Interviewer: The binder covers a mostly helical surface of a ryanodine receptor Ryr domain-containing protein, with aromatic rings among charged side chains.

The target is: MPVDWVARICHEANRAVQALTNDPAPSPAWEDAPEWQRESAVAGVETARSGATPEQLHESWRAHKEADGWTYGDVKDADAKTHPCLVPYGELPAEQRAKDAIFHAIVRAVS

The starting nanobody, numbered sequentially like the target, is: EVQLAESGGGLVEPGGSLRLSCAASGRGFGILVLGWGRQAPGKQRELVATIGASGLTKYVDSVKGRFTISRDNAKNTVYLQMNSLKPEDTAVYYCNARAPSWYDEPVTSWGQGTQVTVSS

In silico complex, binder last:
């Protein structure tokens, strides 16, 4: 299955989870998503296909954010450089780890 | 933060070749999306080539068939082989790395740049 089709499936699955959890900042539909968001989903699928685990992806992202001066905070705030996911993978809320697991399960199922 | 150091720029005649290298330090090189951008005088920086973790490459039309991006994960290095260079390729070339994240904007890192000048 083409990478962009898999990325679209993953994007829409995440939107379903966002709807169930009343996410205050839900993603737009794939067709309306900004290019950076579609490109990031495609890159995520490619990385998962190469064998990266959800933990490896999270820890790489976290290390980059922390190196750029970001720290943990209850809300994402670009001015304060805080993000609620800036914790070790095992400390992520089960809801967030579930989203990561669903993403990787989809990639594996359709690869 | 990934630290990126470019090398290999210089002055070359039209039709010539150069190979740019970018050494990356930091963890997780193998899962990053790597790339090369360039900025000509008076223009915005543009990505010209990218390579994903699986080796999937993308190029802008103006460099297709002339430029080849590659990566060596054992050496934490990304390369840009530039062949058949033209005066319009003159620019500062920047190494680029993106840490993918499907729940937030990707974190992007750029190097300091290396000058490529193509002149007759």
């Amino acid at each position: 299955m083409p990478v962009d089709w898999v990325a679209r499936i993953c994007h829409e699955a995440n939107r379903a989870v966002q709807a169930l959890t009343n996410d205050p900042a839900p993603s737009p539909a794939w067709e309306d998503a900004p290019e950076w968001q579609r490109e990031s989903a495609v890159a995520g699928v490619e990385t998962a296909r190469s064998g990266a685990t959800p933990e490896q992806l999270h820890e790489s992202w976290r290390a980059h954010k922390e190196a750029d001066g970001w720290t943990y905070g209850d809300v994402k705030d670009a001015d304060a450089k805080t993000h609620p996911c800036l914790v070790p993978y095992g400390e992520l809320p089960a809801e967030q780890r579930a989203k990561d697991a669903i993403f990787h399960a989809i990639v594996r199922a359709v690869s | 933060e990934v630290q990126l150091a470019e090398s290999g720029g210089g002055l070359v005649e039209p039709g010539g070749s150069l190979r740019l290298s970018c050494a990356a330090s930091g963890r997780g090189f193998g899962i990053l999306v790597l790339g090369w951008g360039r900025q000509a005088p008076g223009k915005q920086r543009e990505l010209v080539a990218t390579i994903g973790a699986s080796g999937l490459t993308k190029y802008v039309d103006s460099v297709k068939g002339r430029f080849t991006i590659s990566r060596d994960n054992a050496k934490n290095t990304v390369y840009l082989q530039m062949n058949s260079l033209k005066p319009e390729d003159t620019a500062v070339y920047y190494c680029n790395a993106r840490a993918p994240s499907w729940y937030d904007e990707p974190v992007t890192s750029w190097g300091q740049g290396t000058q490529v000048t193509v002149s007759s």

Designer: Every structure and outcome here is a prediction, with no measured affinity behind it. Each round is compared with the template, the best design so far. Mutated residues are the binder's, and the partners they touch are the target's.

Interviewer: First come V33F in CDR1 and S101A in CDR3. Val33 grazes Ala43, while Ser101 has a backbone hydrogen bond to Ser40 and touches Trp61. Does this variant bind less well?

Designer: Yes, it is predicted to, and no reliable pose emerges. The ring may crowd the interface, or the hydroxyl may be missed.

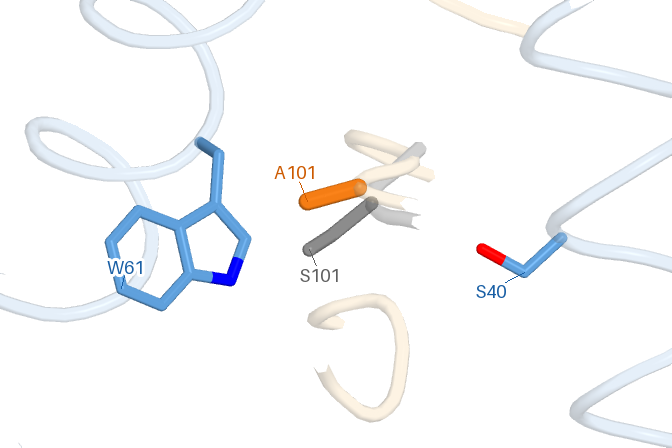
S101A beside target Ser40 and Trp61, with the old side chain gray, the new one orange and target residues blue. Each close-up shows one of several predicted models, with close polar atoms joined by dashes; only those that persist from model to model count as bonds in the text.

Interviewer: In CDR3, Ala99 rests against His64. Does A99P weaken or strengthen the association?

Designer: It strengthens the predicted association and enters the template. Pro99 touches Ser60, Trp61 and His64, although some other binder contacts fade. Its ring probably fills more space and stiffens the loop.

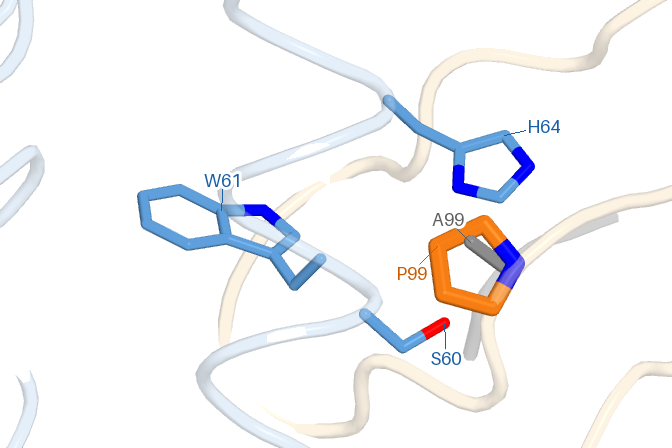
A99P with target Ser60, Trp61 and His64.

Interviewer: Pro106, also in CDR3, lies against Trp36. With P106L as the only difference, would binding stay the same?

Designer: No, predicted binding falls sharply, leaving no dependable pose. Proline's compact, rigid shape probably suits this spot.

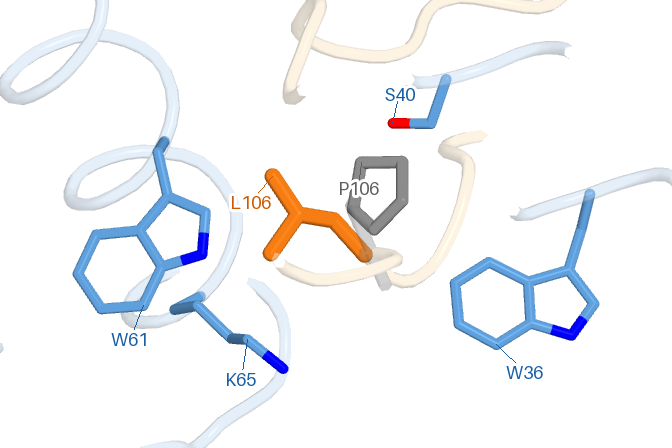
P106L with target Trp36, Ser40, Trp61 and Lys65.

Interviewer: CDR1's Ile31 touches Thr47 and Gln56, with a backbone hydrogen bond to Thr47. CDR2's Lys58 forms salt bridges with Glu35 and Glu39. Do I31N and K58R improve affinity?

Designer: No, predicted affinity drops steeply, and the binder's placement is uncertain. Arginine keeps the charge, so its shape or the loss of isoleucine's nonpolar surface could be responsible.

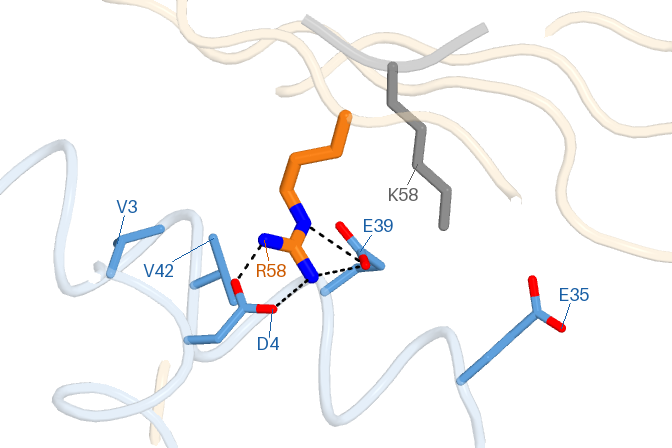
K58R with target Glu35, Glu39 and Val42.

Interviewer: In CDR3, Arg98 skims Glu39, Ser40 and His64, and Ser109 hydrogen-bonds to His64. Tell me if R98L with S109Q compromises binding.

Designer: No, modelled binding is about the same, and the template stays. Leu98 finds no lasting partner, while Gln109 leans on His64. Neither old side chain seems essential.

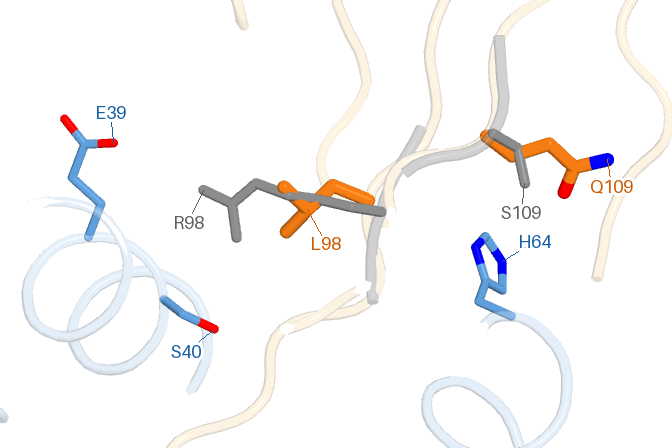
S109Q and R98L with target Glu39, Ser40 and His64.

Interviewer: Would R98V with P99R hurt the grip? They replace that lightly engaged arginine and the proline against Ser60, Trp61 and His64.

Designer: Yes, the predicted grip is far weaker, with no trustworthy pose. Since leucine is tolerated at 98, I suspect the long, charged Arg99, though valine could contribute.

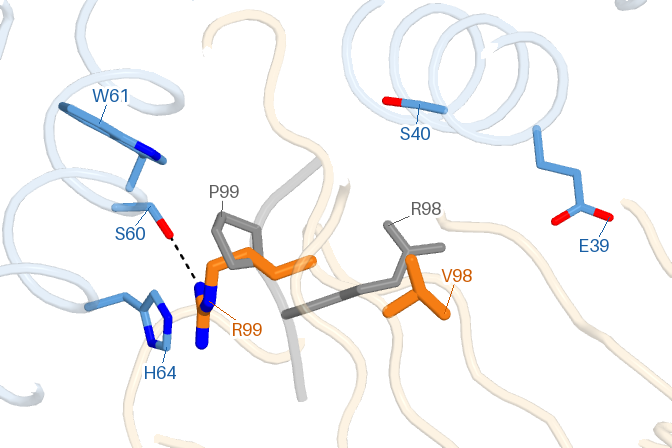
P99R and R98V with target Glu39, Ser40, Ser60, Trp61 and His64.

Interviewer: CDR2's Leu56 has a backbone hydrogen bond to Glu46, and CDR3's Val107 touches His64, Lys65 and Asp68. Does the L56W, V107L variant bind less well?

Designer: Yes, far less well in the prediction, which settles on no clear pose. Both side chains grow, so either might crowd the surface.

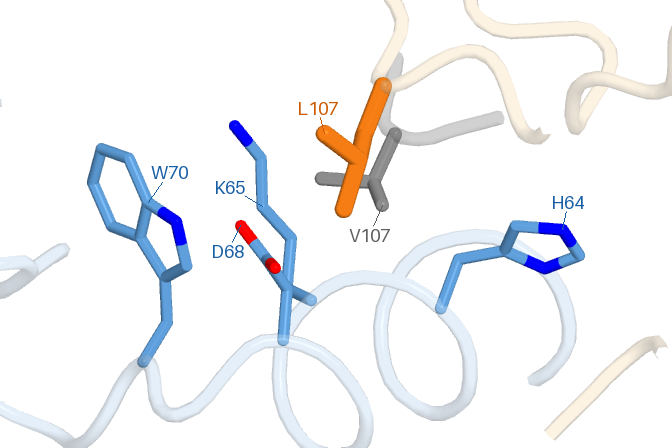
V107L with target His64, Lys65, Asp68 and Trp70.

Interviewer: In CDR3, Pro100 touches Ala43, Thr47 and Leu57, and Tyr103 hydrogen-bonds to His58. Do P100V and Y103R weaken or strengthen the association?

Designer: They strengthen it in the model, and both join the template. Val100 keeps only Ala43. Arg103 retains the His58 bond, lies along Trp61 and Cys85, and forms a salt bridge with Asp100. That charge pairing plausibly helps, but neither mutation appears alone.

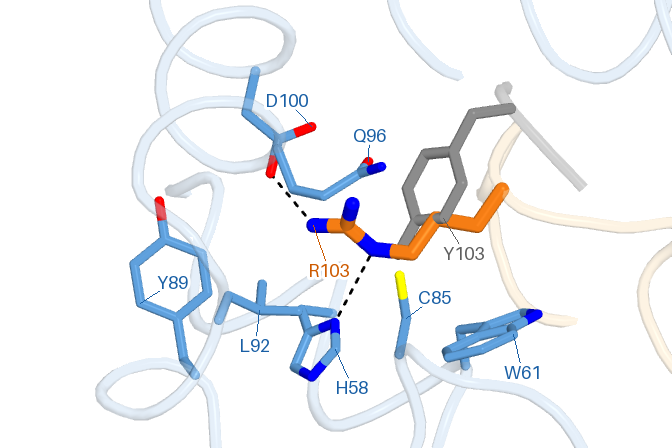
Y103R with target His58, Trp61, Cys85 and Asp100.

Interviewer: Ile31 now touches Gln56 and Leu57, and Val107 still meets His64, Lys65 and Asp68. With I31T and V107I, would binding stay the same?

Designer: No, it is expected to decrease. Thr31 loses Gln56, and Ile107 trades His64 for Trp70. Less nonpolar surface at 31, or more bulk at 107, would fit the earlier rounds too.

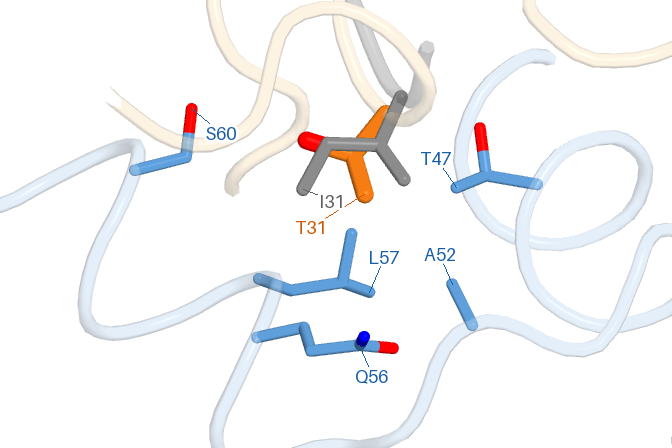
I31T with target Thr47, Gln56 and Leu57.

Interviewer: In CDR3, Trp102 touches Asn14 and Phe103. Asp104 touches Trp61 and His83 and forms salt bridges with Lys65 and Lys76. Do W102R and D104N improve affinity?

Designer: Yes, predicted affinity improves, and the template takes both. Arg102 keeps Phe103, while Asn104 merely brushes Ser27, Trp36 and Gln37. The binder's Glu105 gains Trp61 and pairs with those lysines, so a rearranged loop may explain the gain.

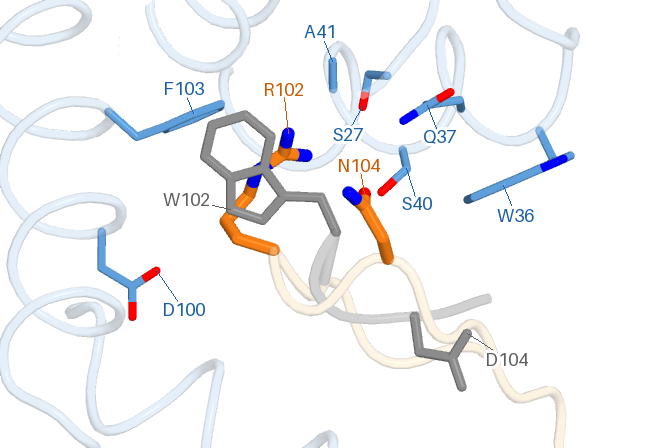
W102R and D104N with target Ser27, Trp36, Gln37, Asp100 and Phe103.

Interviewer: Pro99 sits against Ser60, Trp61 and His64, and Arg102 against Phe103. Tell me if P99V with R102Y compromises binding.

Designer: Yes, predicted binding suffers badly. Val99 keeps the same partners, and Tyr102 adds Gly44, Pro54, Leu57 and Asp100. Some CDR1 and framework contacts vanish, but the local contacts don't explain so large a drop.

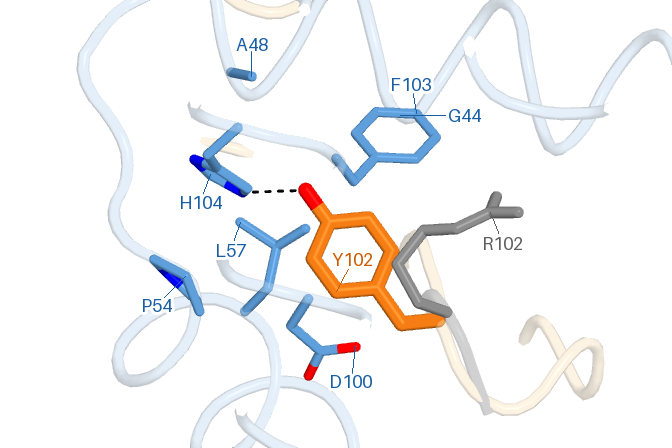
R102Y with target Gly44, Pro54, Leu57, Asp100 and Phe103.

Interviewer: Arg103 hydrogen-bonds to His58 and Gln96 and pairs with Asp100, while Pro106 rests on Trp36. Would R103N with P106G hurt the grip?

Designer: Yes, the modelled grip weakens greatly. Asn103 only grazes Trp36, and Gly106 only grazes Trp61. Asparagine probably lacks the reach and charge needed, and glycine may loosen the loop.

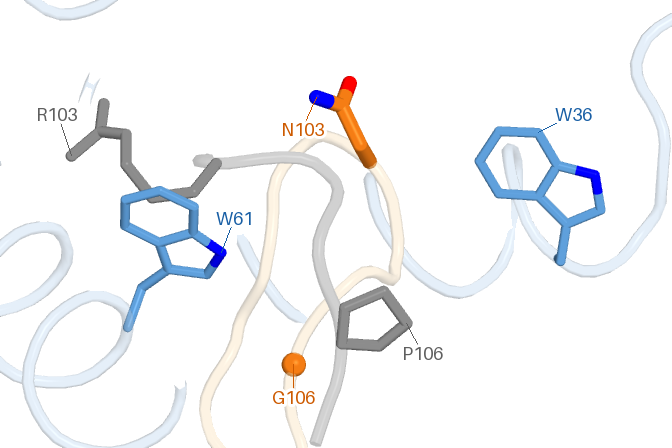
R103N and P106G with target Trp36 and Trp61, the old binder overlaid on the new pose.

Interviewer: Now P106G, again replacing the proline on Trp36, comes with A53S. CDR2's Ala53 lightly touches Thr47 and Ser50. Does this variant bind less well?

Designer: Yes, by prediction. Ser53 gains a backbone hydrogen bond to Glu46, but Gly106 has no stable partner, and the binder's Arg103 loses its salt bridge. Every replacement of Pro106 accompanies a decline, suggesting its ring matters.

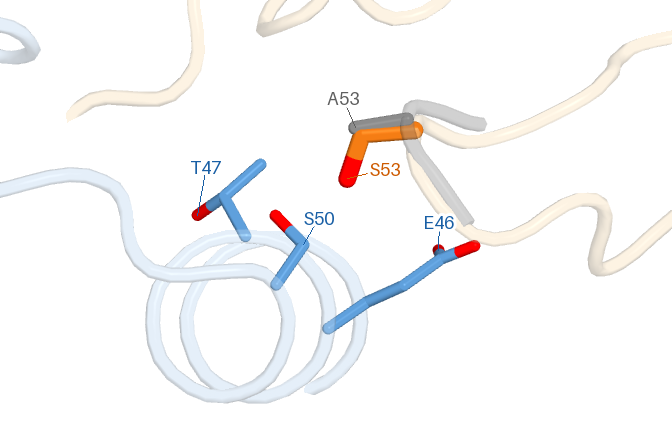
A53S with target Glu46, Thr47 and Ser50.

Interviewer: Ser101 holds Ser40 and Trp61, and Glu105 forms salt bridges with Lys65 and Lys76. Do S101Y and E105N weaken or strengthen the association?

Designer: They weaken the computed association considerably. Tyr101 hardly reaches Ser40, and Asn105 hydrogen-bonds to Lys65 but cannot form salt bridges. Excess bulk at 101 or lost charge at 105 could each explain it.

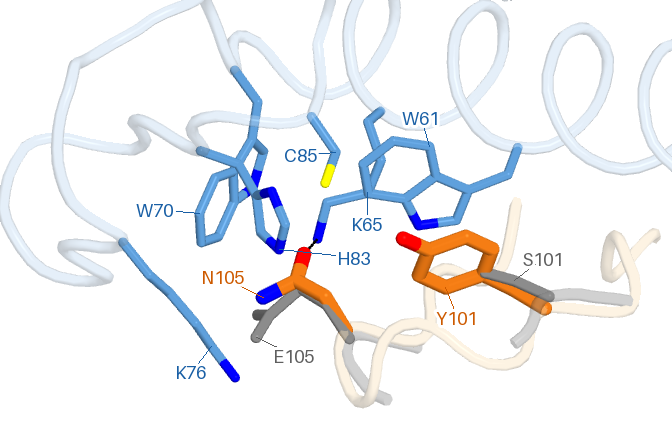
E105N and S101Y with target Trp61, Lys65, Trp70, Lys76 and His83.

Interviewer: Pro99 touches Ser60, Trp61 and His64, while Asn104 skims Ser27, Trp36 and Gln37. With P99V and N104D, would binding stay the same?

Designer: No, predicted binding decreases. Asp104 regains Lys65 and Lys76, while Val99 loses Ser60. Both variants with Val99 fare worse, hinting that proline's rigidity matters, though the aspartate may share the blame.

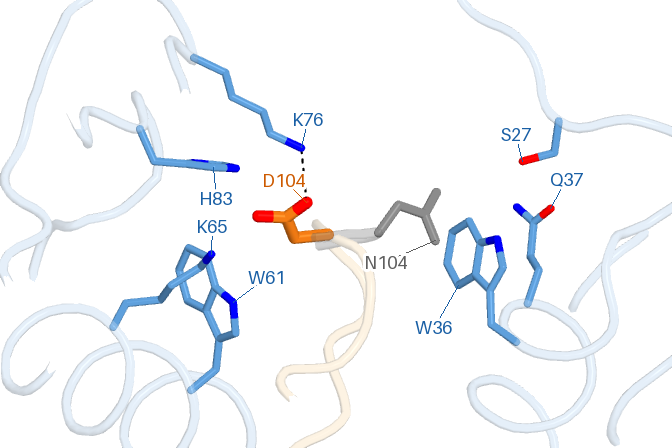
N104D with target Trp61, Lys65, Lys76 and His83.

Interviewer: CDR1's Leu32 touches His64, and Glu105 holds Trp61, His83 and the lysines. Do L32Q and E105D improve affinity?

Designer: No, predicted affinity is about level, so the template stays. Gln32 hydrogen-bonds to Ser60 and His64, and Asp105 preserves the salt bridges. Charge seems to matter more than length at 105.

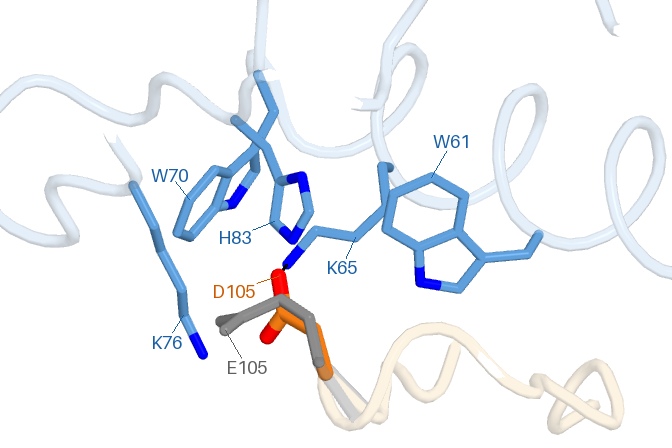
E105D with target Trp61, Lys65, Lys76 and His83.

Interviewer: Which design is best overall?

Designer: The one carrying A99P, P100V, W102R, Y103R and D104N. It is predicted to bind far better than the start, with moderate confidence in the interface.

Its sequence is: EVQLAESGGGLVEPGGSLRLSCAASGRGFGILVLGWGRQAPGKQRELVATIGASGLTKYVDSVKGRFTISRDNAKNTVYLQMNSLKPEDTAVYYCNARPVSRRNEPVTSWGQGTQVTVSS

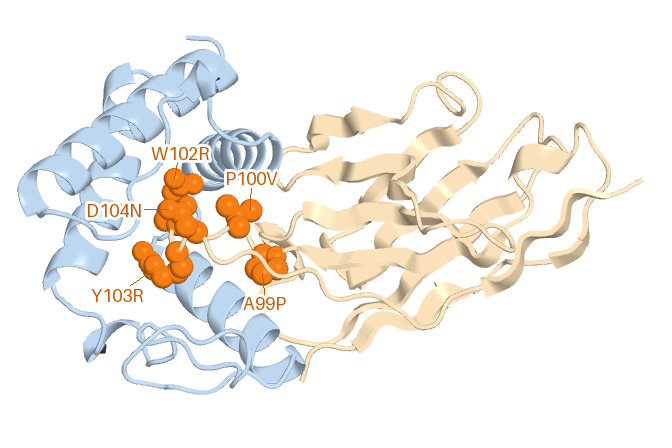
The final complex, target pale blue and binder pale orange, with side chains changed from the start as orange spheres.

Interviewer: What does this target want from a binder?

Designer: The predictions favor a CDR3 that wraps around target Trp61, with proline at 99 against Ser60, Trp61 and His64, and proline at 106 against Trp36. Those are the clearest preferences, because single mutations isolate them.

From paired mutations, they favor arginine at 103 reaching His58, Gln96 and Asp100, and an acid at 105 facing Lys65 and Lys76, alongside Val100, Arg102 and neutral Asn104. Small Ser101 and Val107 appear worth keeping, as do nonpolar Ile31 against Leu57 and Lys58 near Glu39. Binder positions 32, 98 and 109 look more forgiving.

They disfavor replacing either proline and, more tentatively, removing the charge at 103 or 105 or adding bulk at 33, 56, 101 or 107. Extra contacts alone do not ensure better predicted binding.